# Mutating a minibinder against a Paenibacillus phage protein

The target is a phage ABA sandwich domain-containing protein from Paenibacillus.

Target sequence: MKLNDALTLGDGDLLKLVAELWYDGPIKKDFGILYADGTESWGDSLESTMQRINEYDDLGIKTELLIRADIEDWNPLENLKDLSDFLQDNRLSIGMTKIYDEHDYGRFQVSLGNTVVTHRDFAKAILLAFVVEFGSR

Starting binder: LRRKELKVTREEIEEFVEQFLEENPDIHQQALAWFEENGITDTGERSVMQFLFTGPNREENLEKFENALVLFGAEKQKEREQQQQ

Co-folded model of the target and the binder:
Amino acid sequence: MKLNDALTLGDGDLLKLVAELWYDGPIKKDFGILYADGTESWGDSLESTMQRINEYDDLGIKTELLIRADIEDWNPLENLKDLSDFLQDNRLSIGMTKIYDEHDYGRFQVSLGNTVVTHRDFAKAILLAFVVEFGSR
Amino acid sequence: LRRKELKVTREEIEEFVEQFLEENPDIHQQALAWFEENGITDTGERSVMQFLFTGPNREENLEKFENALVLFGAEKQKEREQQQQ
């Protein structure tokens, strides 16, 4: 993806694109069962999962519903823990340098592979570099 | 977006279904009509879910239900984490 095209993305679209590139596949919800002995079983649908949970409930056996899903409260642009988690799980070599000029408080220059992005916001510089390096075109 | 694994107890599922119907009166009315049409007199959470799984407008109603369930599970997980701190 070209940097000029990435710079036109709103923050929400940027975050969505980063998540899609990072997770290596379509985002979906999965449902499962946690049994009393700590074992898990993952199903194809909420319907089949709930049918089995109800069968166990009828027998007086406690189970819990498990859910795997992407949740909209992830925001590495505004949450430093989310950004730190992204960087730690990302096995990429990222360099960052703060550059100054005499009329500015400075900018962050982020290098990632063959991509270099400069931005006043270091989180945005990192995410823009990521989508430029790994985004299509 | 953050990939999370969430747990919802059987009792919390019952609570969620009641909350979902309060927040979605149009779906609640669809369920009530479906219960009457099919002679269903026990209108508890299991019957509500049977409506969602097999009744009219399944694709739209079930998607809303599943998305709301994810958010409900996330809220319950946050509550548990706060109580452990």

Every structure and binding outcome described here is computed, not measured.

1. Engineered into the starting design, the L6F and L69I mutations are predicted to preserve binding. On the binder's strand, F6 keeps the backbone hydrogen bond to target I67, and its ring reaches that residue as well as target I71. In the binder's fourth helix, I69 still touches target I67 but lets go of L46 and L65. A hydrophobic gain may be offsetting a hydrophobic loss. The starting design remains the current lead.

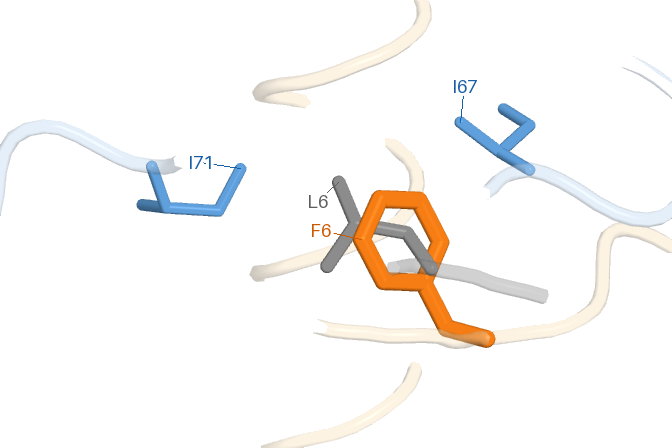
L6F beside target I67 and I71, with the old side chain in gray, the new one in orange and target residues in blue. Dashes in these pictures mark polar contacts in a single prediction; the text counts only contacts that most of the models share.

2. R2I and F53H render the binder neither more nor less potent in the predictions. Binder R2 has a backbone hydrogen bond to target I71, a contact with W74 and a salt bridge to D82, while I2 has no lasting partner. In the third helix, H53 trades phenylalanine's contacts with target L46 and M50 for a hydrogen bond to the E47 backbone. The contacts don't explain why these losses cost so little. Neither mutation is kept.

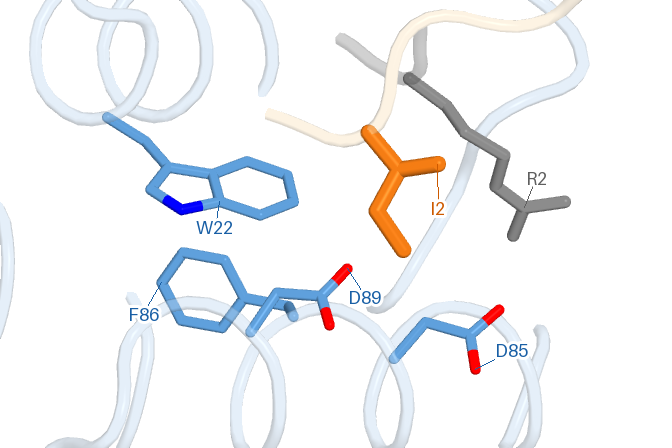
R2I near target W22, D85, F86 and D89, with the old binder overlaid on the new pose.

3. Following L6Y and K7S, the modelled complex is more stable. Binder Y6 retains its backbone bond to target I67 and lies against both I67 and I71. Next door, K7's contacts with target L34 and L66 give way to a hydrogen bond from S7 to target E64. A broad ring plausibly suits the two isoleucines, and a short hydroxyl the glutamate, though their contributions can't be separated. This variant becomes the current lead.

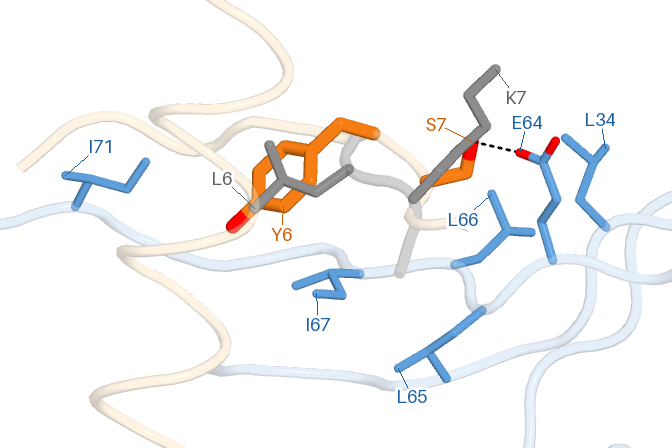
L6Y and K7S among target L34, E64, L65, L66, I67 and I71.

4. For the V8W and E66V variant, we'd expect binding to be far weaker than the current lead's. Binder V8 nestles against target L65 and I67, whereas the much larger W8 keeps only L65. In the fourth helix, V66 holds on to target K29 and F31 but loses L46. Binder R2 also loses its backbone bond to target I71, so perhaps the tryptophan's bulk disturbs how the strand sits. Both mutations are dropped.

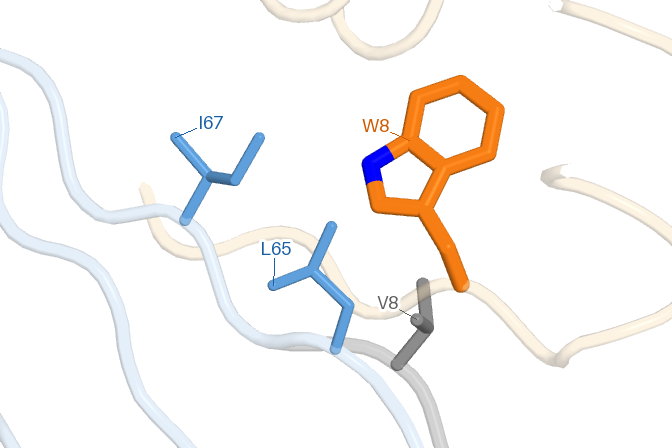
V8W next to target L65 and I67.

5. Built into the current lead, K4R and S7V loosen predicted binding. Binder R4 keeps lysine's contacts with target A69 and I71 and adds salt bridges to D82 and D85. Binder V7 touches target L34 and E64 but has no hydroxyl to renew serine's hydrogen bond. That loss may outweigh the new salt bridges, which often contribute little when exposed to water. The lead is unchanged.

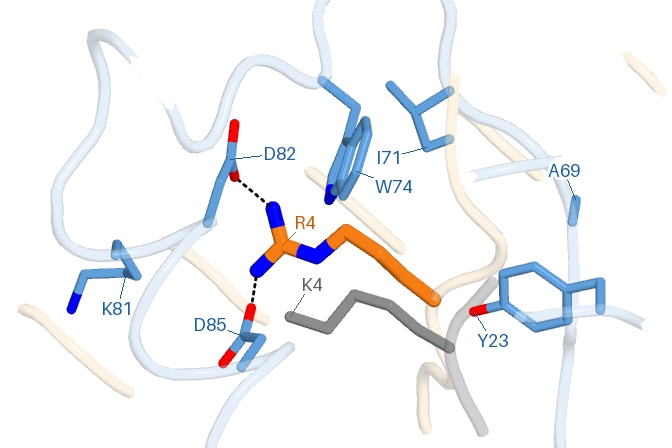
K4R with target residues including A69, I71, D82 and D85.

6. R3M and R46Y make the binder less potent, according to the computation. Strand residue M3 rests against target R68, A69 and D70 but forfeits arginine's salt bridge to D30. In the third helix, Y46 stays in touch with target N54 while losing the salt bridges to D57 and D58. Removing two positive charges that face acidic residues is a likely cause, and both arginines stay.

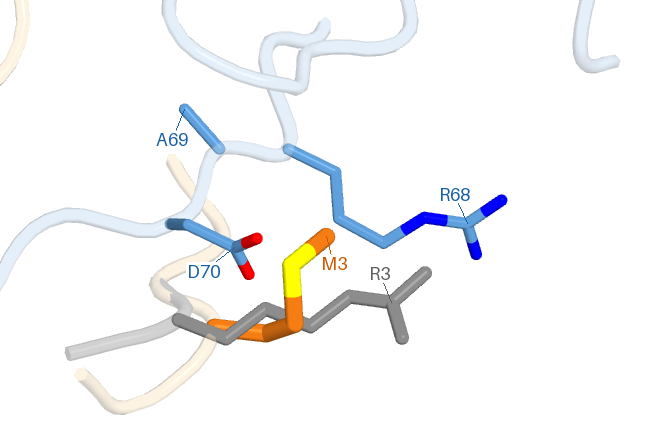
R3M beside target R68, A69 and D70, with the old binder overlaid on the new pose.

7. After L1D and L71A, the complex is predicted to be about equally stable. Binder L1 touches target I27, D70 and E72, and D1 keeps none of these contacts. The neighboring backbone bond from binder R2 to target I71 goes too. Binder position 71 makes no consistent contact as either leucine or alanine. The tip of the strand seems to contribute little, and the lead stays as it is.

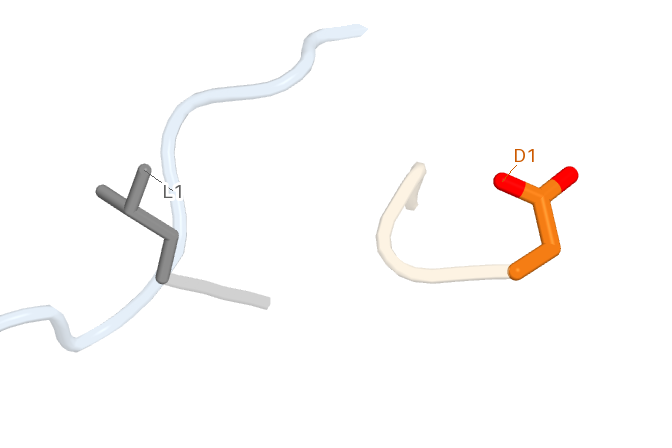
L1D, with the old binder overlaid on the new pose and no target residue close enough to draw.

8. With R3W and T54H, we'd expect binding on par with the current lead's. Binder W3 gives up the salt bridge to target D30 and spreads over K28, R68 and A69, which also takes a positive charge away from target R68. In the third helix, T54 only grazes target E47, whereas H54 hydrogen bonds to it. The gains and losses may roughly cancel, and neither mutation is carried forward.

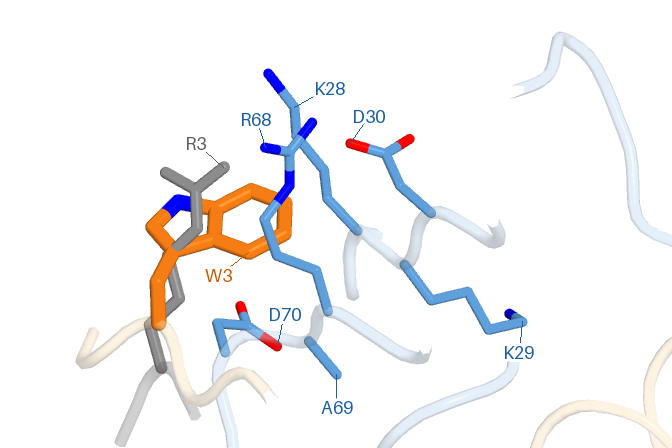
R3W near target K28, D30, R68 and A69, with the old binder overlaid on the new pose.

9. Introduced into the current lead, S7K and F65I are predicted to loosen binding. Restoring lysine at binder position 7 brings back contacts with target L34 and L66 at the price of the hydrogen bond to E64. In the fourth helix, F65 leans on target L46, which the smaller I65 no longer reliably reaches. Either loss could be responsible, although variant 5 also gives up the serine and also suffers. The variant is set aside.

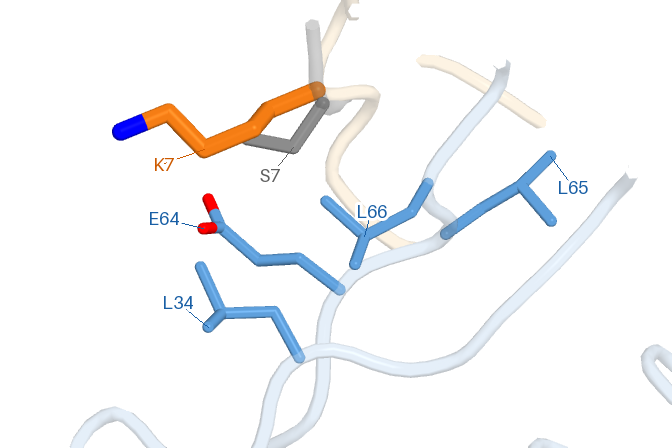
S7K among target L34, E64, L65 and L66.

10. R3I and E5I leave the modelled binder less potent. Binder I3 keeps target R68 but loses the contact with D70 and the salt bridge to D30. Binder I5 stays against target W42, adds R68 and removes a negative charge near E40, which looks helpful in principle. However, binder R2 and K4 both lose their hold on target I71, suggesting that the start of the strand fits less well. Neither mutation is kept.

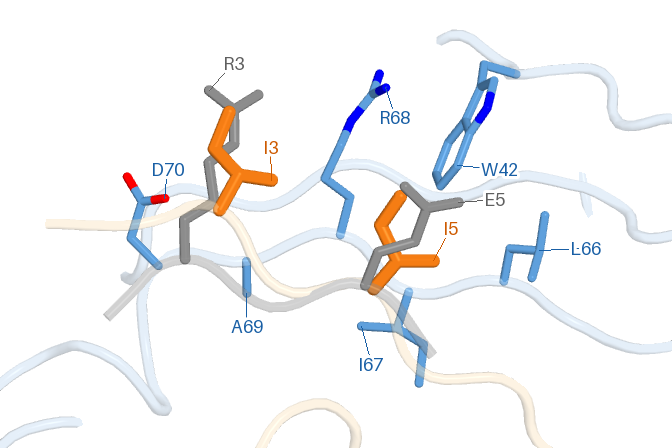
R3I and E5I near target W42, R68 and D70, with the old binder overlaid on the new pose.

11. Following E5I and L69H, the computed complex is far less stable. Binder I5 again touches target W42 and R68. Binder L69 bridges target L46 and I67, while H69 retains only I67. Isoleucine loses the L46 contact in variant 1 with no net penalty, so the trouble may lie in putting a polar ring on a hydrophobic patch. E5I could share the blame, and the lead stands.

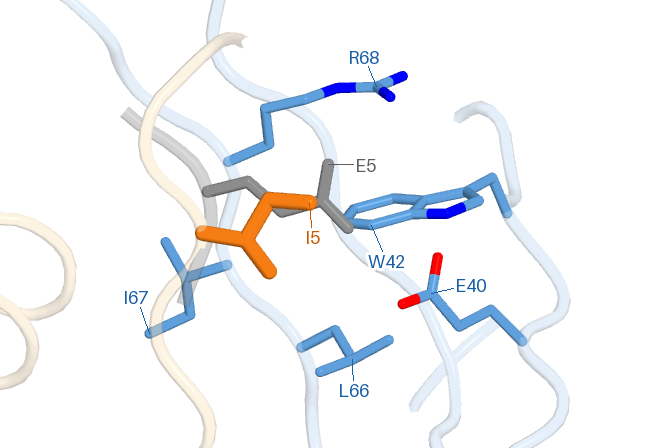
E5I beside target E40, W42, L66, I67 and R68.

12. For the Y6M and F53L variant, we'd expect weaker binding than the current lead's. Binder M6 keeps its backbone bond and contact with target I67 but misses I71. Binder L53 touches only target E47, where phenylalanine also covers L46 and M50, and nearby binder M49 slips off target M50 as well. Losing both rings probably thins the hydrophobic packing in two places, so the lead keeps them.

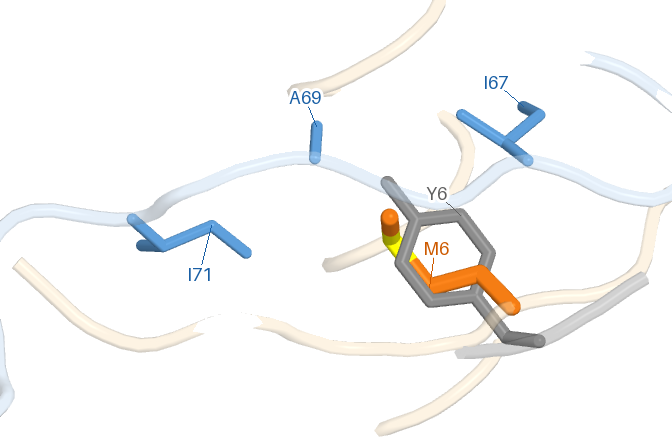
Y6M near target I67, A69 and I71, with the old binder overlaid on the new pose.

13. Engineered into the current lead, L1Q and A74Y tighten predicted binding. Binder Q1 sheds leucine's contacts and forms no lasting ones. In the fourth helix, A74 only brushes target I71, whereas Y74 settles against it and hydrogen bonds to target D73. Tyrosine offers both a nonpolar face and a polar tip, making it the likelier source of the gain, though it isn't tested alone. This variant becomes the current lead.

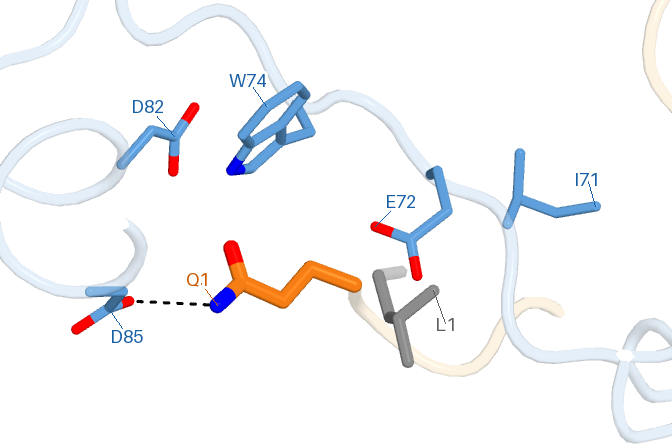
L1Q near target I71, E72, W74, D82 and D85, with the old binder overlaid on the new pose.

14. E5W and F53H are predicted to render the binder less potent. Binder W5 extends beyond glutamate's contact with target W42 to cover E40, L66 and R68, while H53 keeps target E47 but loses L46 and M50. The binder shifts position, and its K4 loses the backbone bond to target A69. Since F53H is tolerated in variant 2, the bulky tryptophan may be displacing the strand, though the backgrounds differ. Both mutations are dropped.

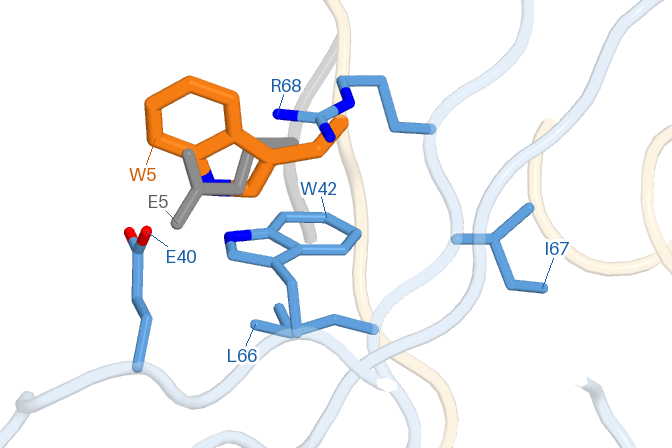
E5W beside target E40, W42, L66, I67 and R68.

15. After Q1K and N67E, the modelled complex is about as stable as before. Binder K1 only skims target Y23, I71 and E72, adding little to the disengaged Q1. In the fourth helix, N67 touches target I27 and hydrogen bonds to K29. Binder E67 instead forms a salt bridge with target K16 but sits near E20, where repulsion may cancel the benefit. The lead is unchanged.

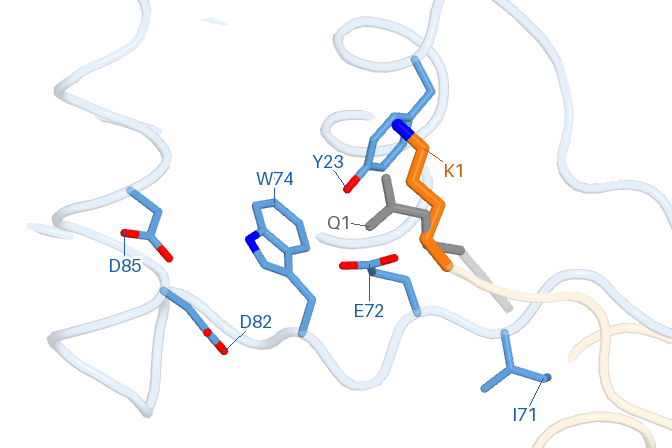
Q1K with target residues including Y23, I71 and E72.

16. With Y6V and I13M, we'd expect binding to be weaker than the current lead's. Binder V6 preserves the backbone bond to target I67 but loses tyrosine's packing against it. In the first helix, M13 keeps target M50 and gives up L65. Binder K4 also loses its backbone bond to target A69. Poorer coverage of the target's hydrophobic strand residues is a plausible cause, and neither mutation is kept.

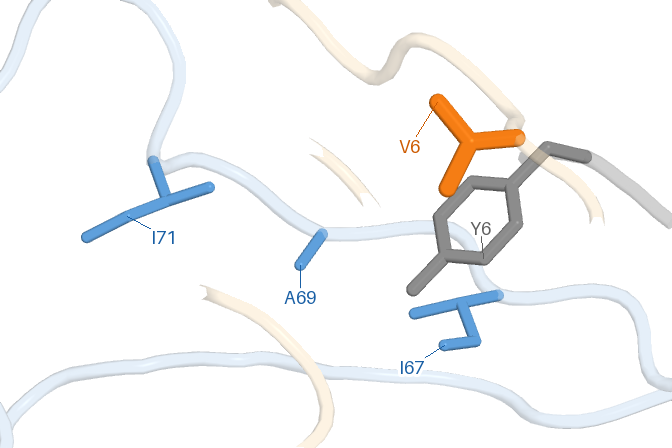
Y6V next to target I67, A69 and I71.

The best design overall is variant 13, which carries L1Q, L6Y, K7S and A74Y and is predicted to bind far better than the starting design.

Final sequence: QRRKEYSVTREEIEEFVEQFLEENPDIHQQALAWFEENGITDTGERSVMQFLFTGPNREENLEKFENALVLFGYEKQKEREQQQQ

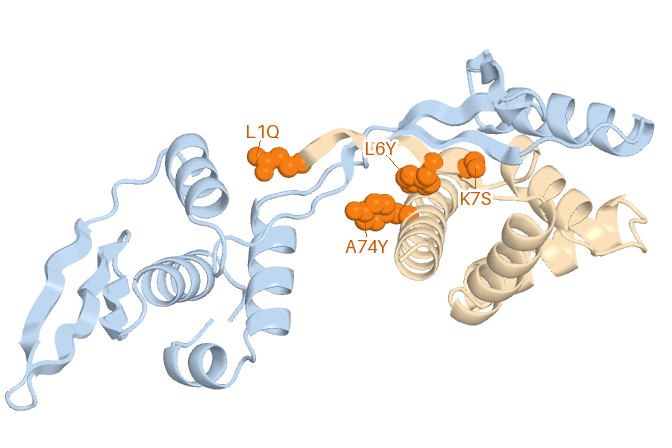
The final complex, with the target in pale blue, the binder in pale orange and side chains that differ from the start as orange spheres.

So what does this target want from a binder? The predictions favor a strand that pairs with the target's own, with backbone hydrogen bonds from binder positions 4, 6 and 8 to target A69, I67 and L65. Along it, they favor an aromatic ring at 6, a small hydrogen bond donor at 7 facing target E64, and a compact hydrophobic residue at 8.

From the helices, the favored design covers target L46, M50, L65 and I67 with hydrophobic side chains at binder positions 13, 49, 53, 65 and 69. Polar partners surround that patch: binder R46 pairs with target D57 and D58, binder R58 with target E47, and binder E66 with target K29. Tyrosine at binder position 74 engages both target I71 and D73, while binder positions 1, 2 and 71 appear forgiving.

The predictions disfavor variants that put tryptophan at binder position 5 or 8, shrink 6, place a polar ring at 69, or remove the arginines at 3 and 46 together. Every variant changes two residues, so these single-position preferences are inferences. Across them, extra contacts alone don't ensure stronger predicted binding, and both improvements add packing and a hydrogen bond while leaving the central strand pairing intact.